# Substitutions in a nanobody against a Methyloversatilis Hpt domain protein

The target is an Hpt domain protein from an unclassified Methyloversatilis.

Target sequence: MPPDSDIAANPVIDAVRIDDLRALLGDALDDILRTWLEDAPAGLAAARRAGQAGEPDALIKAIHGVKGSAGNVGAIELSEVSGVLERRLKRADPALDLDAELTRLDTCYTRAACHIRTLIRS

Starting nanobody, numbered sequentially along the chain: QVQLVESGGGLVQPGGSLRLSCAASGFTVDDHLMTWVRQAPGKGPEWIAVILGGIPVPRTDSTKGRFTISRDNAKNTLYLQMTSLKPEDTALYYCAKDYLRRYPNYYRGPGTQVTVSS

Predicted starting complex, target first:
């Protein structure tokens, strides 16, 4: 049987989206990708701080930002895992291990960053 | 249901300024590629400006330095600030969500007419 990888294990990068963005934006895409690489860790850090402070609205807002910015640049794995976490937070899922989930997002970011650095031309 | 409604167009003299608005509902503008496109009679669509990830990207040499795209996430609204308007800027201006060649699920509004005439 084929492995169950297509829904539960999104590709790290949405290559079709990246290609279409390059066609639309030309060299400006490199600036967008660099900005995302620099800013996304701050978004993850903000989520961790909000969690430590017991501030659920700020936590949800930070995770929403990570999901959106990752999706915009084609970091689909990070975006999808962030979306799942956002939904669990909104319903106050009692089974949620927040530290484990935030560590999972850090790992997704690291994979996405490795890929995105290969896409920058300048 | 996704809706985009443009406003702010009108008749303006050369050298004038306008700010177009695009009110969005049914989705969050922050999460998507948003574009302003114009179409003059008898011409194909021209992509004017794009905003993605909070980063505005002007698209054409003919509007370079004169048009600025922005958004207000709290109002879920996209803007196009136009300055130093010229007769060749006369067109129907509309905003679009996720308008990429191989992503057929894009939406646009009905547009707002800008007419630049002395």
């Amino acid at each position: 049987m084929p492995p169950d990888s297509d829904i539960a294990a999104n590709p790290v990068i949405d290559a079709v989206r990246i290609d279409d963005l390059r066609a639309l934006l030309g060299d400006a895409l490199d600036d967008i990708l660099r900005t995302w690489l620099e800013d996304a860790p701050a978004g993850l850090a903000a989520a961790r701080r909000a969690g430590q402070a017991g501030e659920p609205d700020a936590l949800i807002k930070a995770i929403h930002g990570v999901k959106g910015s990752a999706g915009n640049v084609g970091a689909i794995e990070l975006s999808e895992v962030s979306g799942v976490l956002e939904r669990r937070l909104k319903r106050a899922d009692p089974a949620l291990d927040l530290d484990a989930e935030l560590t999972r997002l850090d790992t997704c970011y690291t994979r996405a960053a490795c890929h995105i650095r290969t896409l920058i031309r300048s | 249901q996704v809706q985009l409604v443009e406003s702010g167009g009108g008749l303006v003299q050369p050298g004038g300024s306008l700010r177009l608005s695009c009110a969005a509902s049914g989705f969050t503008v922050d999460d998507h590629l948003m574009t302003w496109v114009r179409q003059a009679p008898g011409k194909g669509p021209e992509w004017i400006a794009v905003i993605l990830g909070g980063i505005p990207v002007p698209r054409t040499d003919s509007t370079k330095g004169r048009f600025t795209i922005s958004r207000d996430n709290a109002k879920n609204t996209l803007y196009l600030q136009m300055t130093s308007l010229k007769p060749e800027d006369t067109a129907l201006y509309y905003c679009a969500k996720d308008y990429l060649r191989r992503y057929p699920n894009y939406y646009r509004g009905p547009g707002t007419q800008v007419t630049v005439s002395s």

All structures and binding outcomes here are computed predictions, not measurements.

## Round 1: His32 to Gln, Leu100 to His, Tyr103 to His

Modeling suggests that these substitutions loosen binding relative to the starting design, which remains the parent, the best design so far. In the parent's CDR3, Leu100 rests against target Asp20, Leu21 and Leu24, while Tyr103 hydrogen-bonds to target Asp14 and lies against Val16 and Arg17. His32, in CDR1, only grazes target Asn72. The variant cannot be placed reliably, so its contacts are unknown.

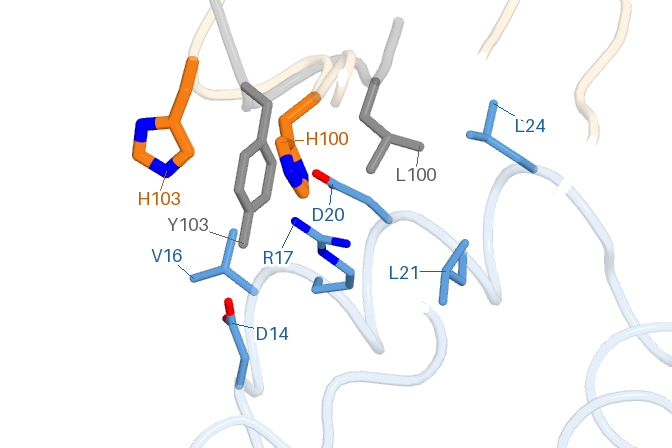
Leu100 to His and Tyr103 to His (old side chains gray, new orange), with target Asp14, Arg17, Asp20 and Leu24 in blue. Only one of the repeated predictions is pictured each time, with dashes for its possible hydrogen bonds; some don't hold up in repeat predictions, and the text doesn't count them.

## Round 2: Leu52 to His

Leu52 to His is predicted to make a worse binder and is dropped. The CDR2 leucine lies against target Asn72. A polar ring may suit this site poorly, but without a dependable model of the variant complex, that is conjecture.

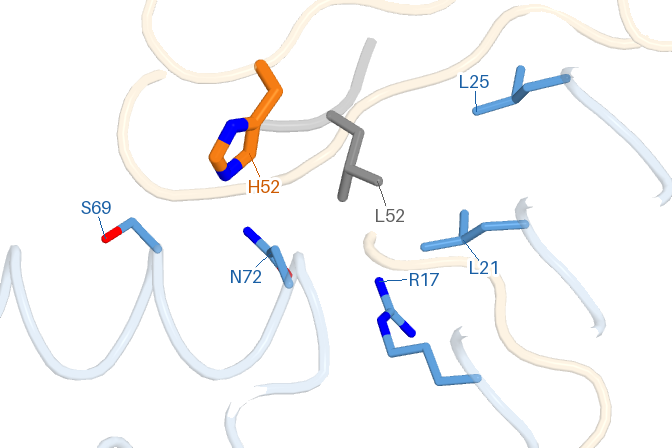
Leu52 to His, with target Leu21, Leu25 and Asn72.

## Round 3: Leu33 to Glu

Introduced into CDR1, Leu33 to Glu is a predicted setback for binding, and the parent stands. The leucine lightly touches target Arg17, Leu21 and Leu24. The variant's placement is uncertain, though shielding a carboxylate from water beside two leucines would plausibly be costly.

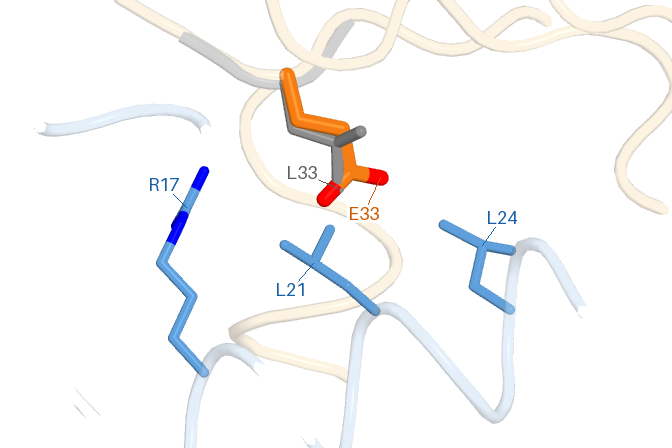
Leu33 to Glu, overlaid on the parent's pose, with target Arg17, Leu21 and Leu24.

## Round 4: Gly53 to Leu

Gly53 to Leu yields a binder expected to grip the target far more firmly, and it becomes the parent. The CDR2 glycine makes no lasting contact, whereas leucine reaches target Ile32, Trp36 and Ser69. The gain probably comes from burying nonpolar surface that glycine, lacking a side chain, leaves uncovered.

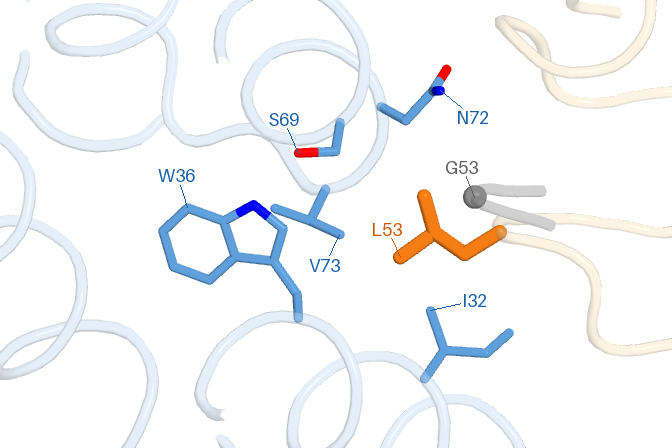
Gly53 to Leu, with target Ile32, Trp36 and Ser69.

## Round 5: Leu52 to Ile, Gly54 to Ser, Tyr103 to Arg

With the parent as baseline, these substitutions lower predicted affinity and are discarded. In CDR2, Ile52 keeps leucine's contacts with target Ile32 and Asn72, and neither residue at 54 engages the target. In CDR3, Arg103 replaces tyrosine's glancing contacts with a salt bridge to target Asp14, but neighboring Arg102 loses its backbone hydrogen bond to target Asp20. A new charge pair does not guarantee a net gain.

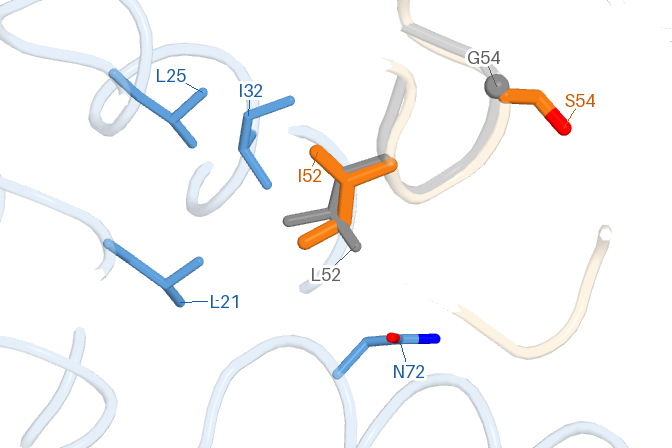
Leu52 to Ile and Gly54 to Ser, with target Ile32 and Asn72.

## Round 6: Asp31 to Ser, His32 to Ala, Val50 to Tyr, Arg102 to Asp

The modeled complex suggests that this set loosens binding greatly, so the parent stays. Binder Arg102 forms salt bridges with target Asp19 and Asp20; aspartate makes no stable contact and is probably repelled. Binder Ser31 meets target Gly68 but lacks aspartate's hydrogen bond to His64. Ala32 and Tyr50 keep their predecessors' contacts, while framework Trp47 and Arg59 lose their packing against target Leu24. The blame cannot be apportioned.

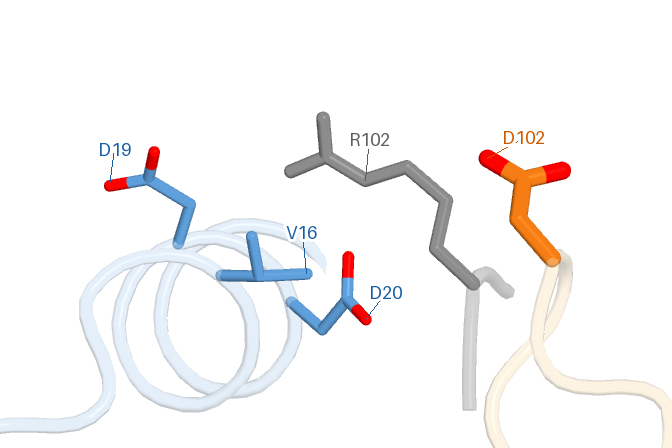
Arg102 to Asp, with target Val16, Asp19 and Asp20.

## Round 7: Tyr99 to Gly

Tyr99 to Gly probably makes a worse binder, by this prediction, and is not kept. The CDR3 tyrosine only brushes target Leu24, and glycine has no regular partner. However, binder Arg102 loses its packing against target Val16 and Asp20 and its backbone hydrogen bond to Asp20. Glycine's flexibility may unsettle the loop.

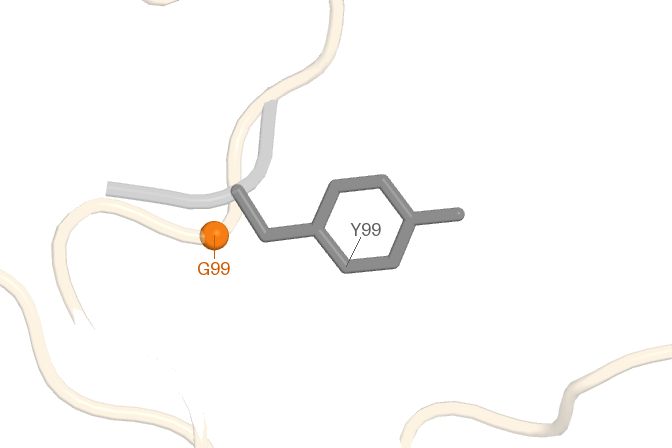
Tyr99 to Gly, with no target residue near enough to draw.

## Round 8: Leu52 to Ile, Leu53 to Val, Arg102 to Lys, Tyr103 to Arg

Introduced together, these substitutions are a large predicted setback, leaving the parent in place. Binder Ile52 preserves leucine's contacts, but the shorter Val53 loses target Trp36 and Ser69 and scarcely reaches Ile32. In CDR3, neither Lys102 nor Arg103 holds a contact, and the salt bridges to target Asp19 and Asp20 disappear. Conserving hydrophobicity or charge may be insufficient when reach and shape change.

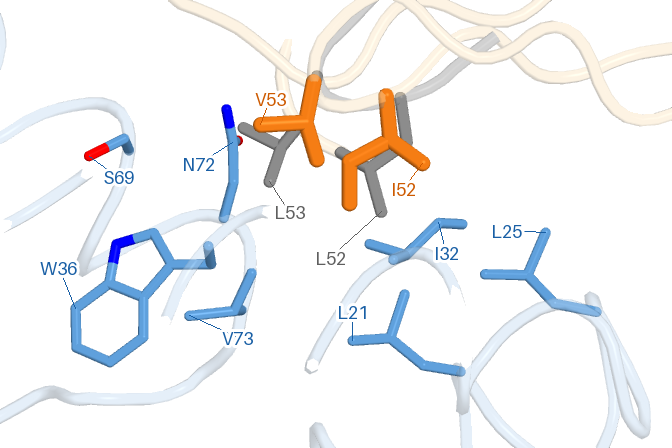
Leu53 to Val and Leu52 to Ile, with target Ile32, Trp36, Ser69 and Asn72.

## Round 9: His32 to Tyr, Leu52 to Ile, Arg101 to Phe, Pro104 to Leu

This combination yields a binder predicted to grip more firmly, and all four substitutions carry forward. In CDR3, Phe101 trades arginine's salt bridge with target Asp20 for packing against Asp20, Ala23 and Leu24. Binder Tyr32 and Ile52 keep the earlier contacts, and Leu104, like proline, has no steady partner.

Elsewhere, binder Asp98 gains a salt bridge to target Arg17, and binder Leu33 gives up target Leu24 while gaining a backbone hydrogen bond to Asn72. The benefit may be partly indirect, and no single substitution can claim it.

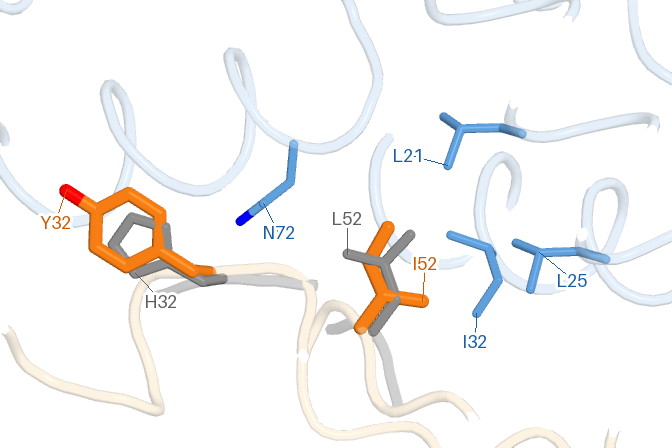
Leu52 to Ile and His32 to Tyr, with target Leu21, Leu25, Ile32 and Asn72.

## Round 10: Tyr99 to Ala, Tyr103 to Arg, Tyr106 to Phe

Against the new parent, these CDR3 substitutions raise predicted affinity, and all are adopted. None of the three tyrosines holds a stable contact. Now binder Arg103 lies against target Val16 and Asp20 and pairs with the latter's charge, binder Phe106 skims target Leu24, and Ala99 remains unengaged.

Binder Leu100 moves from target Arg17 and Asp20 toward Gly71, and framework Arg59 gains a hydrogen bond to the backbone of target Leu25. Arginine suits the acidic surface, but it also appears at 103 in rounds 5 and 8, so any benefit probably depends on the surrounding residues.

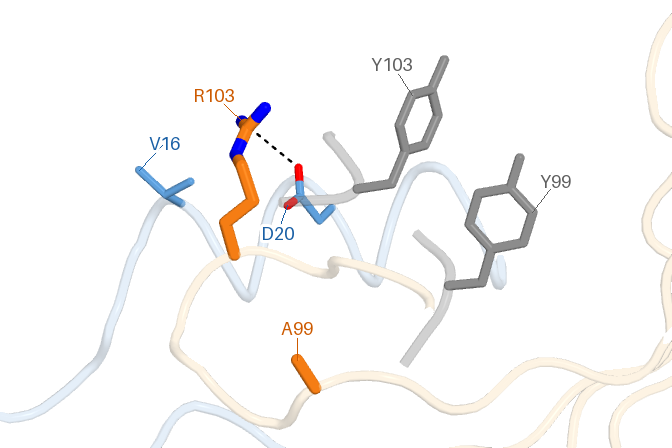
Tyr103 to Arg and Tyr99 to Ala, the old binder overlaid on the new pose, with target Val16 and Asp20.

## Round 11: Asp31 to Phe

The model suggests that Asp31 to Phe loosens binding sharply, and it is rejected. The CDR1 aspartate both touches and hydrogen-bonds to target His64. Phenylalanine lies against His64 and Gly65 and retains the backbone bond to target Asn72, but cannot replace the bond to histidine. The binder shifts, and its Arg59 releases target Leu25. Nonpolar bulk seems a poor exchange for this polar contact.

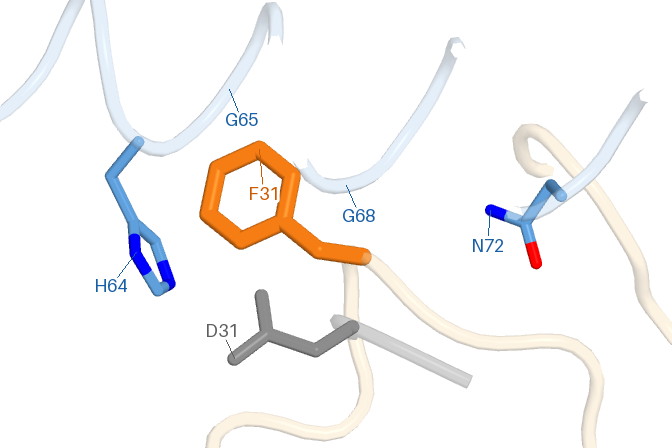
Asp31 to Phe, with target His64, Gly65 and Asn72.

## Round 12: Phe101 to His

Phe101 to His is computed to be roughly neutral, and the parent is retained. In this parent the CDR3 phenylalanine only grazes target Arg17. Histidine gains a backbone hydrogen bond to that residue as binder Arg102 loses one, so the changes may cancel.

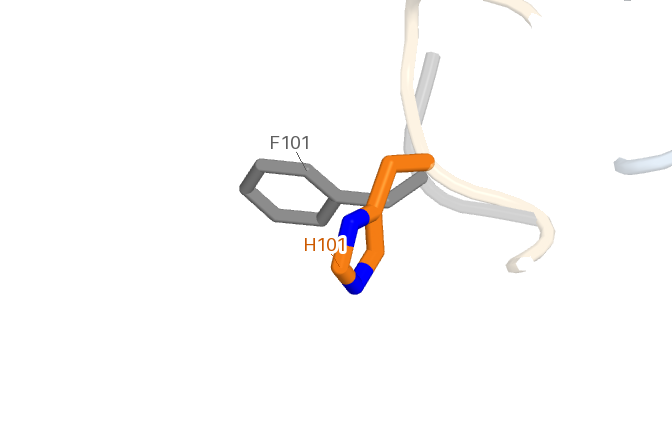
Phe101 to His, with no target residue close enough to show.

## Round 13: Asp31 to His

Placed in CDR1, Asp31 to His is a major setback for predicted binding, so aspartate stays. Histidine touches target Gly65 and keeps the backbone bond to Asn72, but loses His64. Binder Leu33 and Arg59 also let go of target Leu24 and Leu25, respectively. Serine, phenylalanine and histidine all forfeit the hydrogen bond to His64, which suggests that the small carboxylate matters beyond mere polarity.

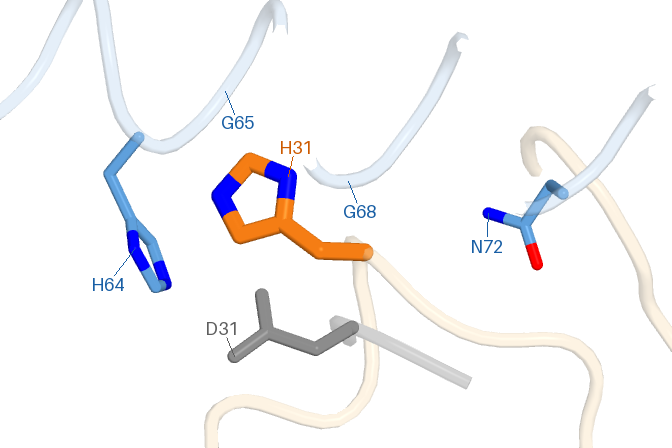
Asp31 to His, with target His64, Gly65 and Asn72.

## Round 14: Arg59 to Tyr

Arg59 to Tyr yields a binder expected to hold the target far less firmly, and it is set aside. The framework arginine lies along target Leu24 and Leu25 and hydrogen-bonds to both backbones. Tyrosine keeps only the packing against Leu24. These leucines end a helix, where exposed carbonyls probably favor arginine's long reach and multiple hydrogen-bond donors.

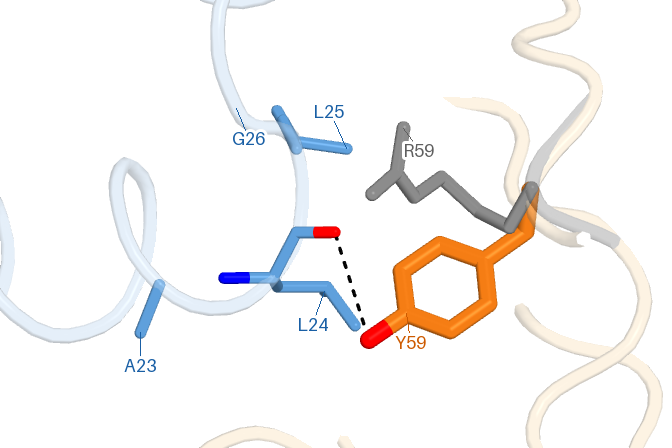
Arg59 to Tyr, with target Ala23, Leu24, Leu25 and Gly26.

## Round 15: Leu100 to Thr

Leu100 to Thr keeps predicted affinity near the parent's level and is not adopted. The CDR3 leucine covers target Gly71 and Asn72, whereas threonine makes a backbone hydrogen bond to target Arg17. Binder Phe101 takes over the vacated surface, which may help offset the loss of the salt bridge between binder Arg102 and target Asp14.

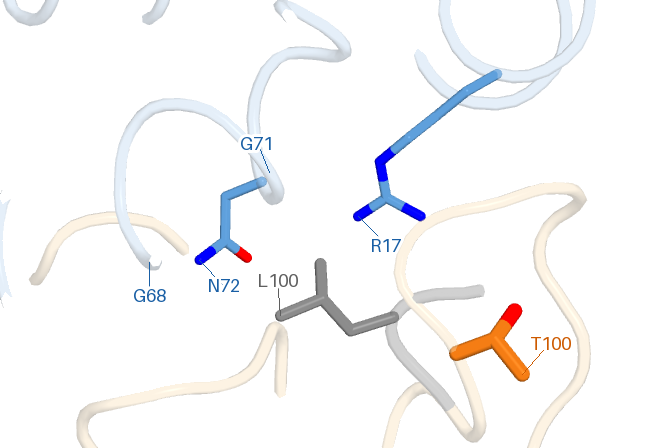
Leu100 to Thr, with target Arg17, Gly71 and Asn72.

## Round 16: Val50 to Leu, Ile55 to Lys, Arg59 to Ile

The modeled complex indicates much looser binding with these substitutions, and the parent stands. In its CDR2, Val50 sits against target Leu24 and Leu25, and Ile55 against target Ile32 and Thr35. Both replacements manage only faint contacts, and binder Ile59 cannot supply arginine's hydrogen bonds. The binder changes position, plausibly because several neighboring supports weaken at once.

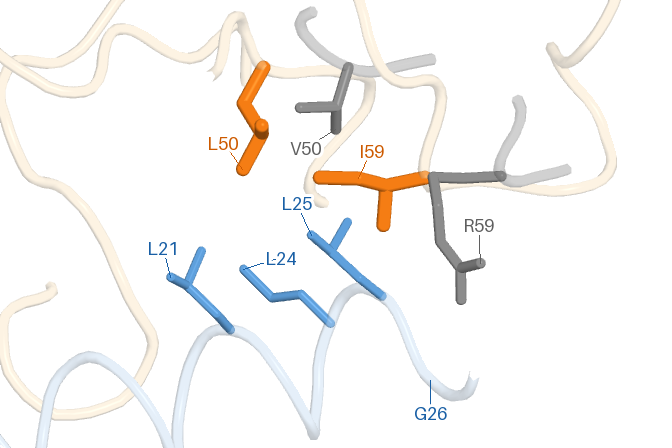
Arg59 to Ile and Val50 to Leu, with target Leu21, Leu24 and Leu25.

## Round 17: Arg59 to Pro, Asp98 to Gln, Arg103 to Tyr

The prediction for this set is a far worse binder, and none of it is kept. Binder Pro59 loses arginine's hold on target Leu24 and Leu25. In CDR3, Gln98 and Tyr103 make only marginal contacts in place of salt bridges to target Arg17 and Asp20, respectively. Round 14 shows that replacing Arg59 alone can be very costly, so the salt bridges' share is unresolved.

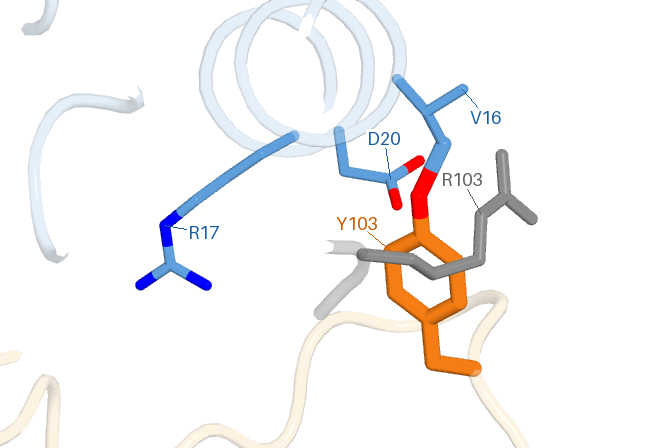
Arg103 to Tyr, the old binder overlaid on the new pose, with target Val16, Arg17 and Asp20.

## Round 18: Tyr32 to Arg, Ile52 to Tyr, Val57 to Lys, Asp98 to Glu

Introduced into the parent, these substitutions are a severe predicted setback and are dropped. Binder Tyr52 gains hydrogen bonds to target Arg17 and the Asn72 backbone while nestling against Leu21, Leu25 and Ile32. Binder Glu98 preserves the salt bridge, but Lys57 loses target Ala28, and Arg32 finds no partner. Binder Asp31, though unchanged, detaches from target His64 and Asn72, so the richer contacts in CDR2 may come at CDR1's expense.

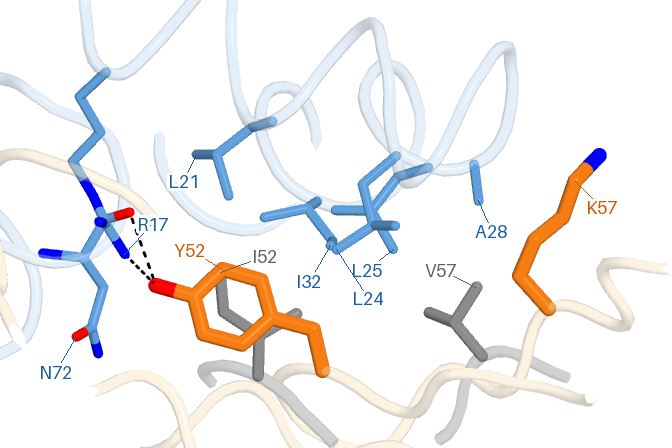
Ile52 to Tyr and Val57 to Lys, with target Arg17, Leu25, Ala28, Ile32 and Asn72.

## Round 19: Leu100 to Tyr, Arg102 to His, Leu104 to Lys

These CDR3 substitutions yield a binder modeled to grip far less firmly, and the parent remains. Its Arg102 forms a salt bridge with target Asp14, touches Ile76 and makes a backbone hydrogen bond to Arg17. Its Leu104 covers target Asp20, Leu21 and Leu24, with a backbone bond to Asp20. Neither replacement sustains a contact, while binder Tyr100 turns from target Gly71 and Asn72 to Arg17 and Asp20. Losing both a charge pair and nonpolar packing probably outweighs tyrosine's new hydrogen bond to Arg17.

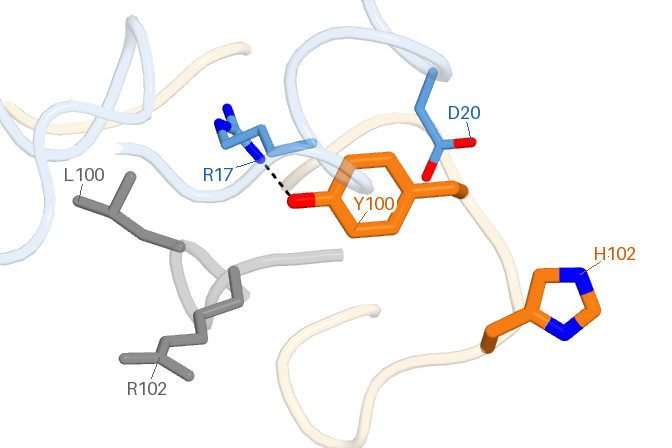
Leu100 to Tyr and Arg102 to His, the old binder overlaid on the new pose, with target Arg17 and Asp20.

## The resulting design

The best design comes from round 10 and includes the substitutions of rounds 4 and 9. It is predicted to bind far better than the starting nanobody, and its interface is modeled with confidence.

Final sequence: QVQLVESGGGLVQPGGSLRLSCAASGFTVDDYLMTWVRQAPGKGPEWIAVIILGIPVPRTDSTKGRFTISRDNAKNTLYLQMTSLKPEDTALYYCAKDALFRRLNFYRGPGTQVTVSS

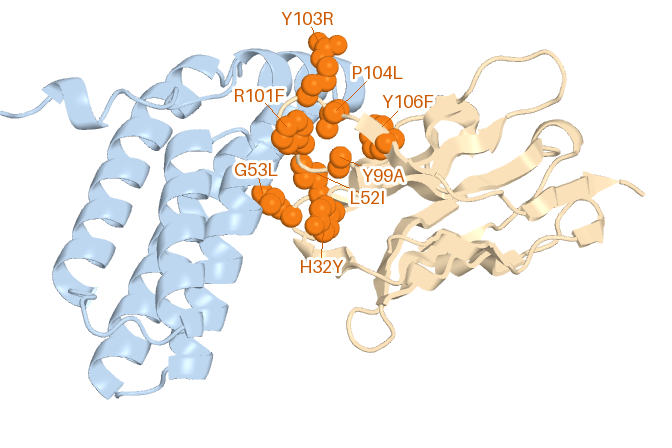
The final complex, with the target pale blue, the binder pale orange and side chains that differ from the start as orange spheres.

## What this target wants from a binder

The predictions favor a nonpolar center bordered by specific polar contacts. Single substitutions give the clearest evidence at three binder positions: leucine at 53 to reach target Ile32 and Trp36, aspartate at 31 to hydrogen-bond with target His64, and arginine at 59 to engage the backbone of target Leu24 and Leu25.

Combined substitutions support the rest less directly. Aliphatic side chains at binder positions 50, 52, 55, 57 and 104 cover the surface around target Leu21, Leu24, Leu25 and Ile32. Binder Asp98, Arg102 and Arg103 complement the charges of target Arg17, Asp14 and Asp20, respectively. Binder positions 100 and 101 allow some latitude, accepting threonine and histidine in separate rounds.

The predictions disfavor replacing binder Asp31 or Arg59, or placing glutamate at 33, histidine at 52 or glycine at 99. More tentatively, they argue against shortening Leu53, replacing Arg102, or putting lysine at the nonpolar positions 55, 57 and 104.